# Minibinder substitutions at the F158–K189 surface of a Campylobacterales phosphatase-domain protein

## Sequences and site

Target, serine/threonine specific protein phosphatases domain-containing protein from Campylobacterales: MKHCIVGDVHGEYRSLLNLVAKIPKETRFIFVGDLIDRGSHSAHVIQFVRKHNFKCVRGNHEDMMIEYGTSFVHSVENDEPIEQENKWLKNGGKETLLAYGLVETRGEKLVPHVYIKEFLFQFKDDIEWLKELPLFLELDIRHPSSGRLVVVSHSSIFSVWDIRYKNKYANIFKETVLWHRTEPLDQAKIFNVFGHTPQGYSADIKKHYVNIDTGCYIKGRRGYGILSAYCVESGEVYSSSDIN

Binder, the 94-residue starting design: SDTAHTIELARMVLPALRAAAERGAELTDAATLVQLAKLVLEDLRPANPPDGREVVRELDRAARRMDRRLRRAVAASGGPSTPRNRRVLNYLRV

Co-folded model of the target and the binder:
């Protein structure tokens, strides 16, 4: 059974379906997180991953949806005004709220949908699923070239691999794995597959890591706008077709 | 032992911090590396382990240099007036 690790989807459901169609059916898919935000179909992307029980690590966008989405639910359930600006909304969370049918735009303002409380159920259920996403996954295979343990995370995990279970460092570990864009130095005898930092033209493949984020949501920018998956066993990269 | 493992952490954090300095890492990324370095040093200074003295010295020097660089960058870009700069300063407080 082959293992394909998929880069940041960011709500680009059509690109995801296009990519999956190119990959052999006997394939286990693992997602590097950032399923949501920016693109128009975050809810469909989450449901696709959930429906097929695909493995996924938490990205920084899922972590933002957990925090700010929970606050949004609270405001709606208590008939309080919804927040018009926050870190999540500035980073594409508006598109996720739109994808769930929770809000409409009226000029520059977000307005609750008339049926918001009815649509809120699925949004809340998806937040509970997101809370269960791990910060990293160890695959049950070794990398064929190096024999190294294969580790999937949202961003590079090398600098914090040794503290992954140490409570004293838990906050730094989480921040690093979700948000950092630091150089993936070969510091922890693993093969690390991650995303988070878009790569132009192709995935960045090295002896000890792959960055599989090819900037799917960045449509219309030369060298970007493609969803990619790295197959561990073959070293092959599959890519979505250009979809507008 | 705990001390031996913490020495290994220092040996891993030091090159990451140096790479961030050389390649111009984002301010918040560099600040969290400084924070990690400070936490590691907090454990190692009292223990003063003989086989960790060089890495402790080098890590302390690299962390102090990056701390000063980050504080200057924050000051040059409006000080604590932006959320990014406040976050950087908060990481450096460790």
């Amino acid at each position: 059974m082959k293992h394909c690790i998929v880069g940041d989807v960011h709500g680009e459901y059509r690109s995801l379906l296009n990519l999956v169609a190119k990959i052999p059916k006997e394939t286990r898919f693992i997602f590097v997180g950032d399923l949501i935000d920016r693109g128009s179909h975050s809810a469909h992307v989450i449901q696709f991953v959930r429906k097929h029980n695909f493995k996924c690590v938490r990205g920084n966008h899922e972590d933002m949806m957990i925090e700010y989405g929970t606050s949004f639910v609270h405001s709606v359930e208590n008939d309080e005004p919804i927040e018009q600006e926050n870190k999540w909304l500035k980073n594409g969370g508006k598109e996720t709220l739109l994808a769930y049918g929770l809000v409409e735009t009226r000029g520059e303002k977000l307005v609750p949908h008339v049926y918001i409380k009815e649509f809120l159920f699925q949004f809340k259920d998806d937040i509970e699923w997101l809370k269960e996403l791990p910060l990293f996954l160890e695959l049950d295979i070794r990398h064929p070239s190096s024999g190294r343990l294969v580790v999937v995370s949202h961003s590079s995990i090398f600098s914090v691999w040794d503290i992954r279970y140490k409570n004293k460092y838990a906050n730094i570990f989480k921040e690093t794995v979700l948000w950092h864009r630091t150089e993936p130095l070969d510091q922890a005898k693993i093969f690390n597959v991650f995303g988070h930092t878009p790569q132009g033209y192709s995935a960045d493949i090295k002896k000890h890591y792959v960055n599989i984020d090819t900037g799917c949501y960045i449509k219309g920018r030369r060298g970007y706008g493609i969803l990619s998956a790295y197959c561990v066993e073959s070293g092959e990269v599959y890519s979505s077709s250009d979809i507008n | 032992s705990d001390t031996a493992h913490t020495i290994e952490l220092a040996r891993m954090v030091l090159p990451a911090l140096r790479a961030a300095a050389e390649r111009g890492a984002e301010l918040t990324d560099a600040a969290t590396l400084v924070q990690l370095a400070k936490l590691v040093l907090e454990d190692l200074r009292p223990a003063n382990p003989p086989d960790g003295r060089e890495v402790v010295r080098e890590l302390d020097r690299a962390a102090r240099r990056m701390d000063r660089r980050l504080r200057r960058a924050v000051a040059a870009s409006g000080g604590p007036s932006t959320p990014r700069n406040r976050r950087v300063l908060n990481y450096l407080r460790v």

The target sequence may be only one domain of a longer protein. Its modelled site combined helical residues, including K168, Y169, I172, E175 and W179, with loop residues such as F158, S159, I163, K166, H180, R181 and Q187. Greasy and aromatic side chains thus sat among many positive charges. The starting design met this surface mainly with its helices 1 and 2, helped by Y91 of helix 4, which hydrogen-bonded to the target's E175.

Nothing here was tested at the bench: the structures were computed, and each effect was called from a structure prediction model's own scoring of the interface. Throughout, "the parent" is the best design so far, at first the starting design.

## Helix 2 along Y169, I172 and H180

The first variant, T32K/Q35M, carried two substitutions in binder helix 2. It was a much poorer predicted binder than the parent, which was kept. In the parent, T32 hydrogen-bonded to the target's H180 and Q35 rested against its I172. The variant's interface was not placed reliably, so its new contacts cannot be read. A positive lysine may suit the surface near H180 and R181 poorly, but the pair does not show which substitution mattered.

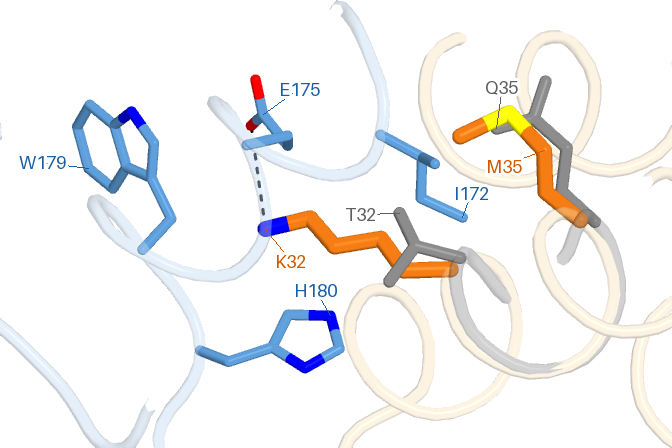
T32K and Q35M near target residues I172, E175, W179 and H180; the old side chains are gray, the new ones orange and the target's residues blue. Only one of the repeated predictions is pictured each time, with dashes for its possible hydrogen bonds; the discussion ignores those that don't recur across predictions.

L39W changed one helix 2 residue. The variant fell far behind in the prediction, and the parent stayed in place. L39 had packed against the target's Y169; the model gave no dependable position for W39. Tryptophan is much bulkier than leucine, so a likely reason is that this spot lacked room for it.

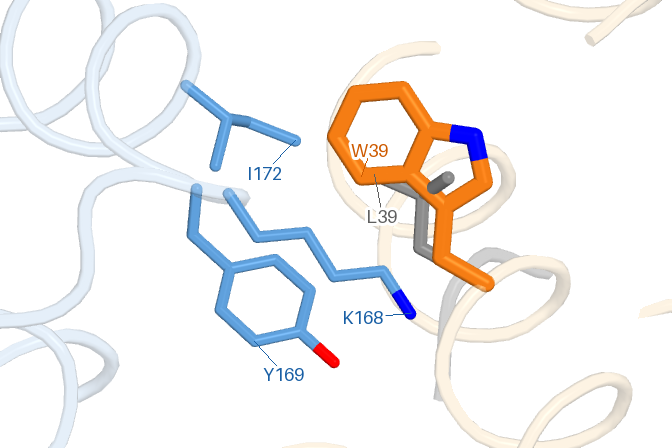
L39W near target residues K168, Y169 and I172.

## The helix 2 start and its neighbors, near H180 to E183

D29T lay at the start of helix 2. It came out behind in the prediction, and the parent was unchanged. D29 had packed on the target's H180 and hydrogen-bonded to the backbone of R181, whereas T29 had no trustworthy placement. Threonine is polar but uncharged, so the loss of a negative charge beside H180 and R181 probably counted.

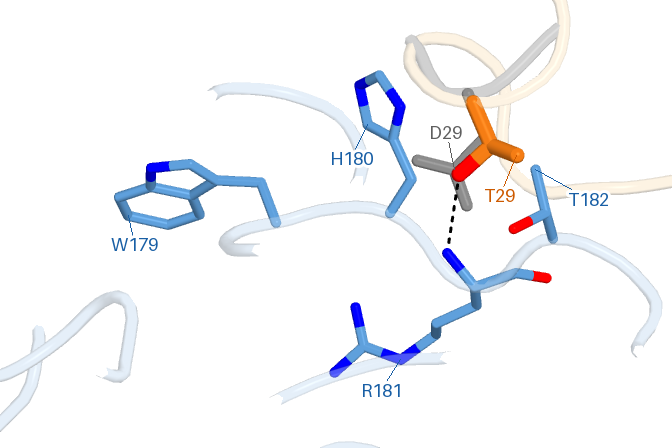
D29T near target residues W179, H180, R181 and T182.

R23I/Q35E joined a helix 1 substitution to one in helix 2. This variant too was a poorer predicted binder, and the parent was retained. R23 had formed a salt bridge with the target's E183, and Q35 had packed on I172. Neither replacement could be located with confidence. A negative charge facing greasy I172 may have been unfavorable, though the two changes cannot be separated.

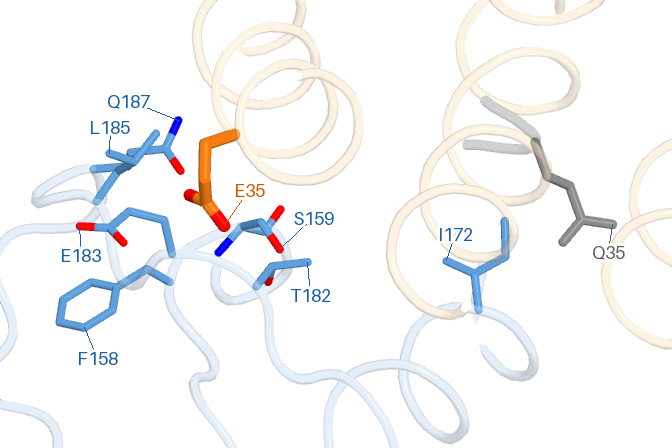
Q35E, laid onto the earlier design's pose, near target residues I172, T182, E183 and L185.

D29Y/L36I paired the helix 2 start with a residue further along that helix. In the prediction it dropped well below the parent, which stayed as it was. D29 had its contacts with H180 and R181, while L36 packed on the target's Y169 and I172; the variant's own contacts were unresolved. Tyrosine carries no negative charge, which may have hurt as it seemed to in D29T, but the share owed to L36I is unknown.

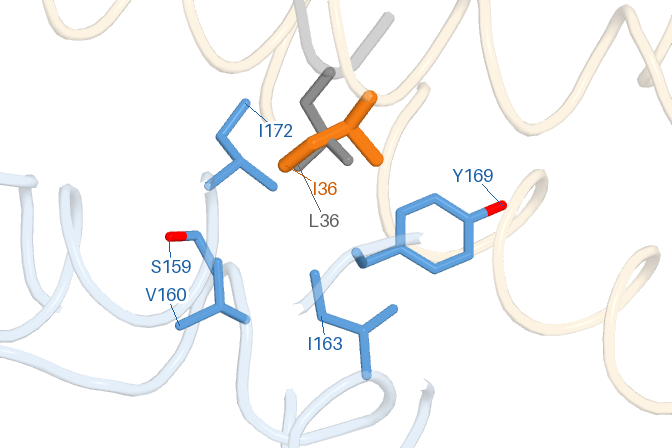
L36I near target residues S159, V160, I163, Y169 and I172.

## The greasy stretch from I172 to W179

A25V/T32M combined a loop substitution with one in helix 2. It came out ahead in the prediction and became the new parent. A25 had made no steady contact, and V25 now packed on the target's T182. T32 gave up its hydrogen bond to H180, but M32 packed on I172, E175, W179 and H180. Elsewhere, the backbone of L39 gained a hydrogen bond to K168, while R23 no longer packed on E183. Methionine's larger, greasy side chain plausibly suited I172 and W179, although V25 may have contributed.

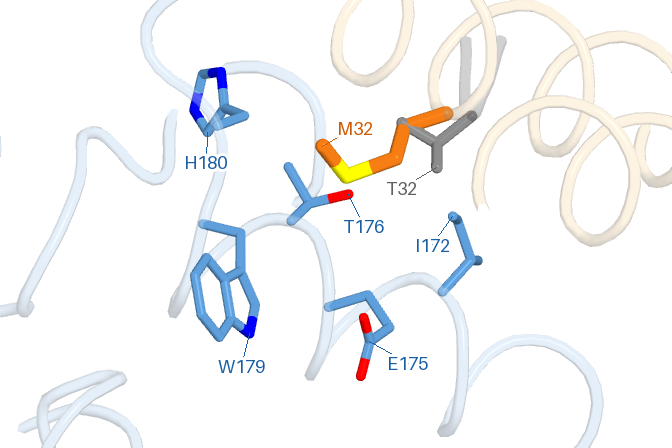
T32M near target residues I172, E175, T176, W179 and H180.

L36M was a single helix 2 substitution. It proved a far poorer predicted binder, so the A25V/T32M design remained the parent. L36 had packed on the target's Y169 and I172; M36 had no clear modelled position. Since both side chains are greasy, polarity does not explain the drop. The difference in shape may.

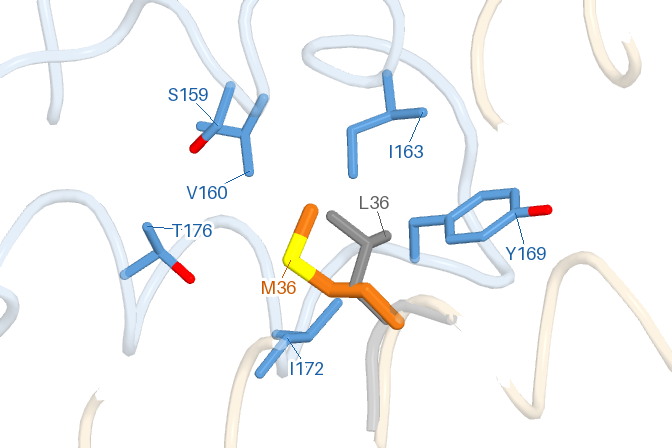
L36M, laid onto the earlier design's pose, near target residues V160, I163, Y169 and I172.

## The loop before helix 2, near W179 and R181

E26R reversed a charge in the binder's loop. The variant was a better predicted binder and was carried forward as the parent. Although E26 had bridged to the target's R181 in the starting design, it held no steady contact in this parent. R26 hydrogen-bonded to the backbone of W179 and packed on R181, despite the like charges lying close together. D43 lost its hydrogen bond to Y169. The new hydrogen bond and packing may have outweighed the repulsion.

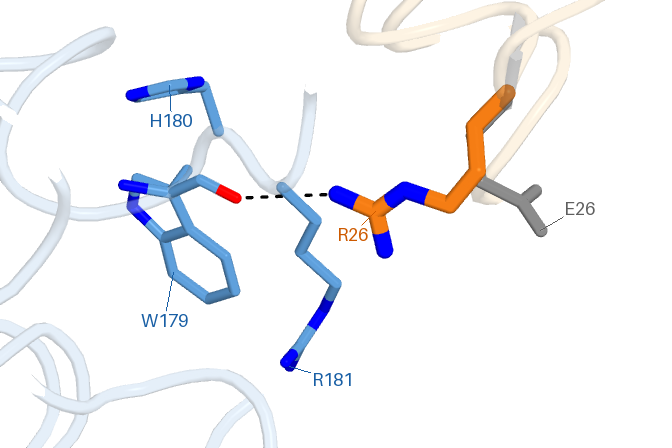
E26R near target residues W179, H180 and R181.

M12L/R26N changed helix 1 and the same loop. It ranked behind the parent, which was kept. L12 preserved the backbone hydrogen bond to the target's Q187 but lost M12's packing on S159 and Q187. N26 made only slight contact with R181 and no longer bonded to W179's backbone. D29 gained packing on R181 and a hydrogen bond to the backbone of T182. The shorter asparagine probably reached less of the target, but either substitution could have driven the result.

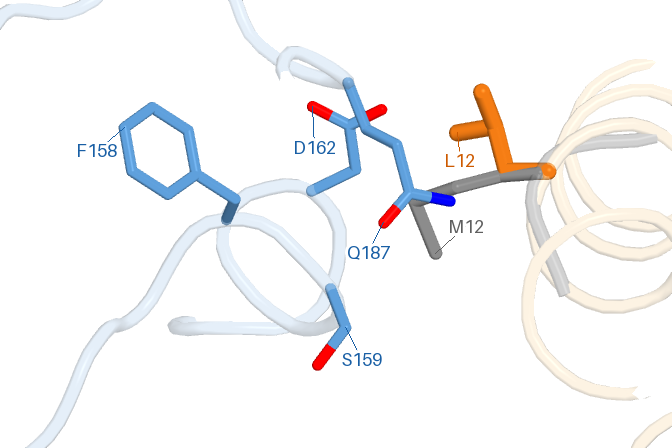
M12L near target residues F158, S159, D162 and Q187.

D29P/P83I returned to the start of helix 2 and added a change in helix 4. By the prediction it was much worse than the parent, which remained. D29 had packed on the target's H180 and T182 and hydrogen-bonded to the backbone of R181, while P83 had only grazed K90. The variant's interface was not confidently modelled. Proline cannot supply aspartate's charge, a probable cost, with any effect of P83I left open.

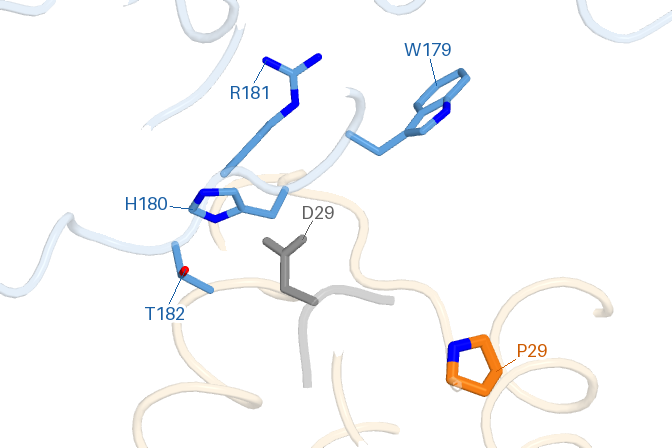
D29P, laid onto the earlier design's pose, near target residues W179, H180, R181 and T182.

A19M/D29P put the same proline beside a helix 1 substitution. Again the variant trailed far behind, and the parent did not change. A19 had made only marginal contact with the target's L185, so little was lost there, though the larger M19 may have mattered. No reliable new contacts were available. The missing charge at position 29 is again a plausible reason, not an isolated one.

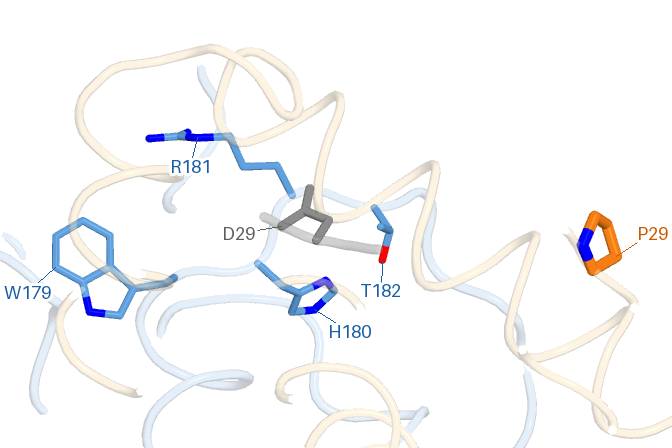
D29P, from the variant that also carried A19M, laid onto the earlier design's pose near target residues H180, R181 and T182.

## Helix 1 and its surroundings, near S159 to K166

L9H was a lone substitution in helix 1. It came out ahead and became the parent. L9 had packed on the target's I163 and Y169; H9 instead hydrogen-bonded to the backbone of S159 and packed on D162 and I163. E8 gained a salt bridge with K189, and M12 packed on F158. In return, R23 lost its salt bridge with E183, and M12 its backbone hydrogen bond to Q187. Histidine's polarity probably suited this mixed patch better than leucine did.

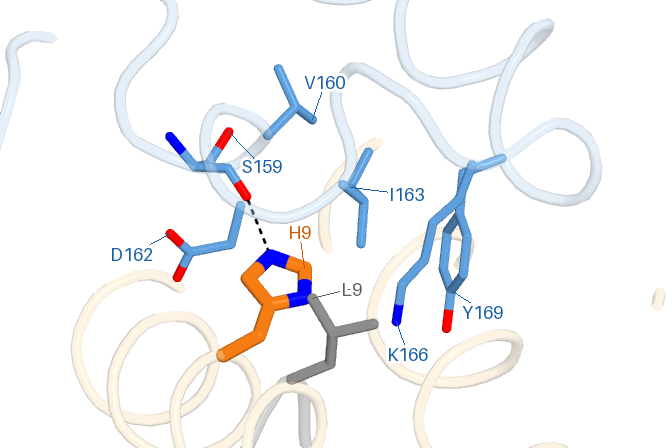
L9H near target residues S159, D162, I163 and Y169.

V40F enlarged a helix 2 side chain. The variant was a far poorer predicted binder, and the L9H design stayed the parent. F40 still packed on the target's Y169 and added I163, yet E8 lost its salt bridge with K189, and M12 and A16 lost their packing on F158. R23 recovered its salt bridge with E183. The larger ring may have disturbed the fit of helix 1, though the contacts alone do not account for so large a drop.

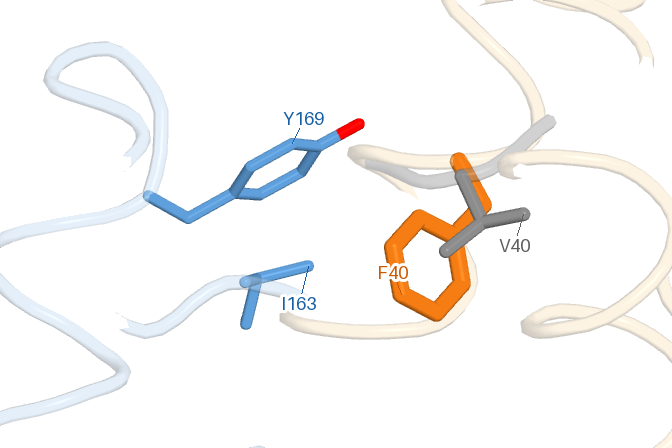
V40F near target residues I163 and Y169.

S1Y altered the loop at the binder's first residue. It scored level with the parent and was not carried forward. S1 had made no steady contact, whereas Y1 packed on the target's K166 and E8 gained packing on K189. These added contacts brought no clear predicted benefit, perhaps because they lay on already charged, polar side chains.

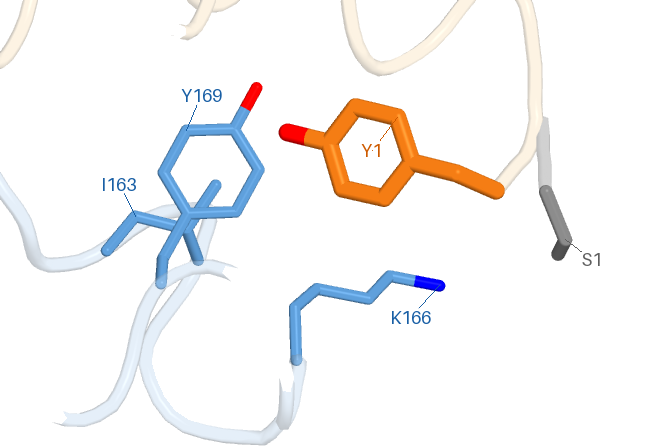
S1Y near target residues I163, K166 and Y169.

## Helices 1 and 2 across F158, Y169 and Q187

A16V/Q35S made one change in each helix. It was a poorer predicted binder, leaving the parent in place. V16 kept A16's packing on the target's F158 and added L185, while S35 still packed on I172. M32 and Y91 also gained contacts, with E175 and I172 respectively. The listed contacts therefore do not explain the result.

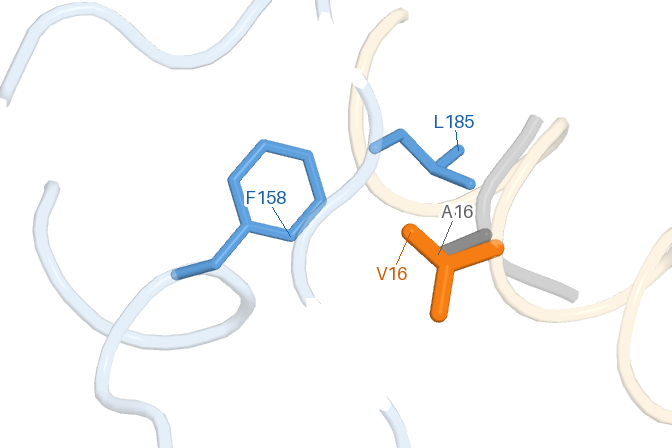
A16V near target residues F158 and L185.

P15L/L39M likewise changed helices 1 and 2. It came out ahead in the prediction and was taken as the parent. P15 had packed on the target's L185, and L15 packed on Q187 instead. M39 kept the backbone hydrogen bond to Y169 and the packing on it, but lost contact with I172. Y91 gained packing on I172 as M32 lost W179. Methionine may have fitted beside Y169 because it is far less bulky than tryptophan, but the gain cannot be assigned to either substitution.

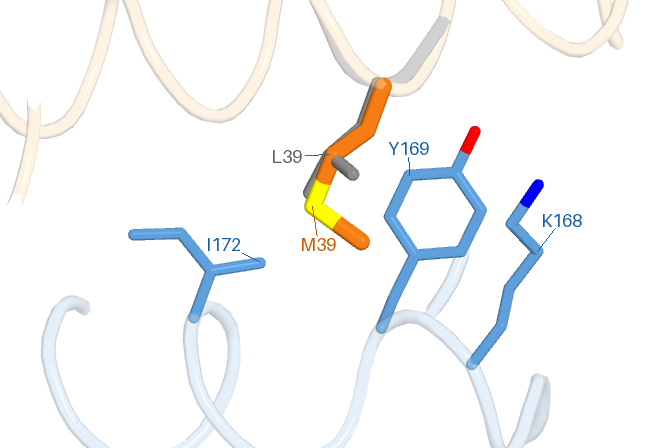
L39M near target residues K168, Y169 and I172.

## The resulting interface

The overall best was the P15L/L39M variant, which also carried L9H, A25V, E26R and T32M. It was predicted to be a far better binder than the starting design, with a confidently modelled interface.

Final binder sequence: SDTAHTIEHARMVLLALRAAAERGVRLTDAAMLVQLAKMVLEDLRPANPPDGREVVRELDRAARRMDRRLRRAVAASGGPSTPRNRRVLNYLRV

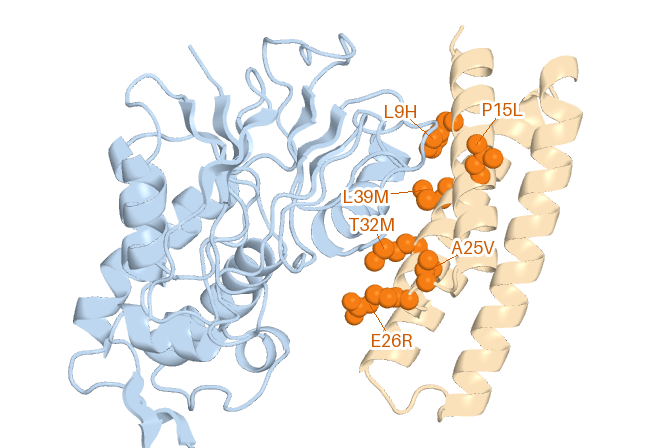
The whole final complex, with the target pale blue, the binder pale orange and the side chains that differ from the start shown as orange spheres.

## What this target wants from a binder

The predictions favor a closely fitted, greasy helix 2 against the target's Y169 and I172. Leucine at binder position 36 looked hard to replace: methionine alone cost much, and isoleucine failed alongside D29Y. Position 39 accepted methionine in a successful pair but not tryptophan, and V40 should not become phenylalanine. Methionine at 32 was favored together with V25, while lysine there fared badly in a pair. Q35 is best left alone, cautiously, since methionine, glutamate and serine all fell behind, each with a second substitution.

Near the target's H180 and R181, aspartate at 29 was the clearest polar need. Threonine alone was worse, and tyrosine and proline did poorly in combinations. Arginine at 26 was favored despite its closeness to R181, so matching charges by rule would have misled here. In helix 1, histidine at 9 suited the S159 and I163 patch. M12, which packed on F158 and Q187 in the final model, is best kept, though its leucine variant was tested only with R26N.

Acidic residues D2, E8 and D43 faced the target's lysines K166, K189 and K168, and Y91 met E175; none of these four was itself varied. The main things to avoid are oversized aromatics against Y169 and the loss of the negative charge at 29. Extra contact at the edge, as with S1Y, promised little.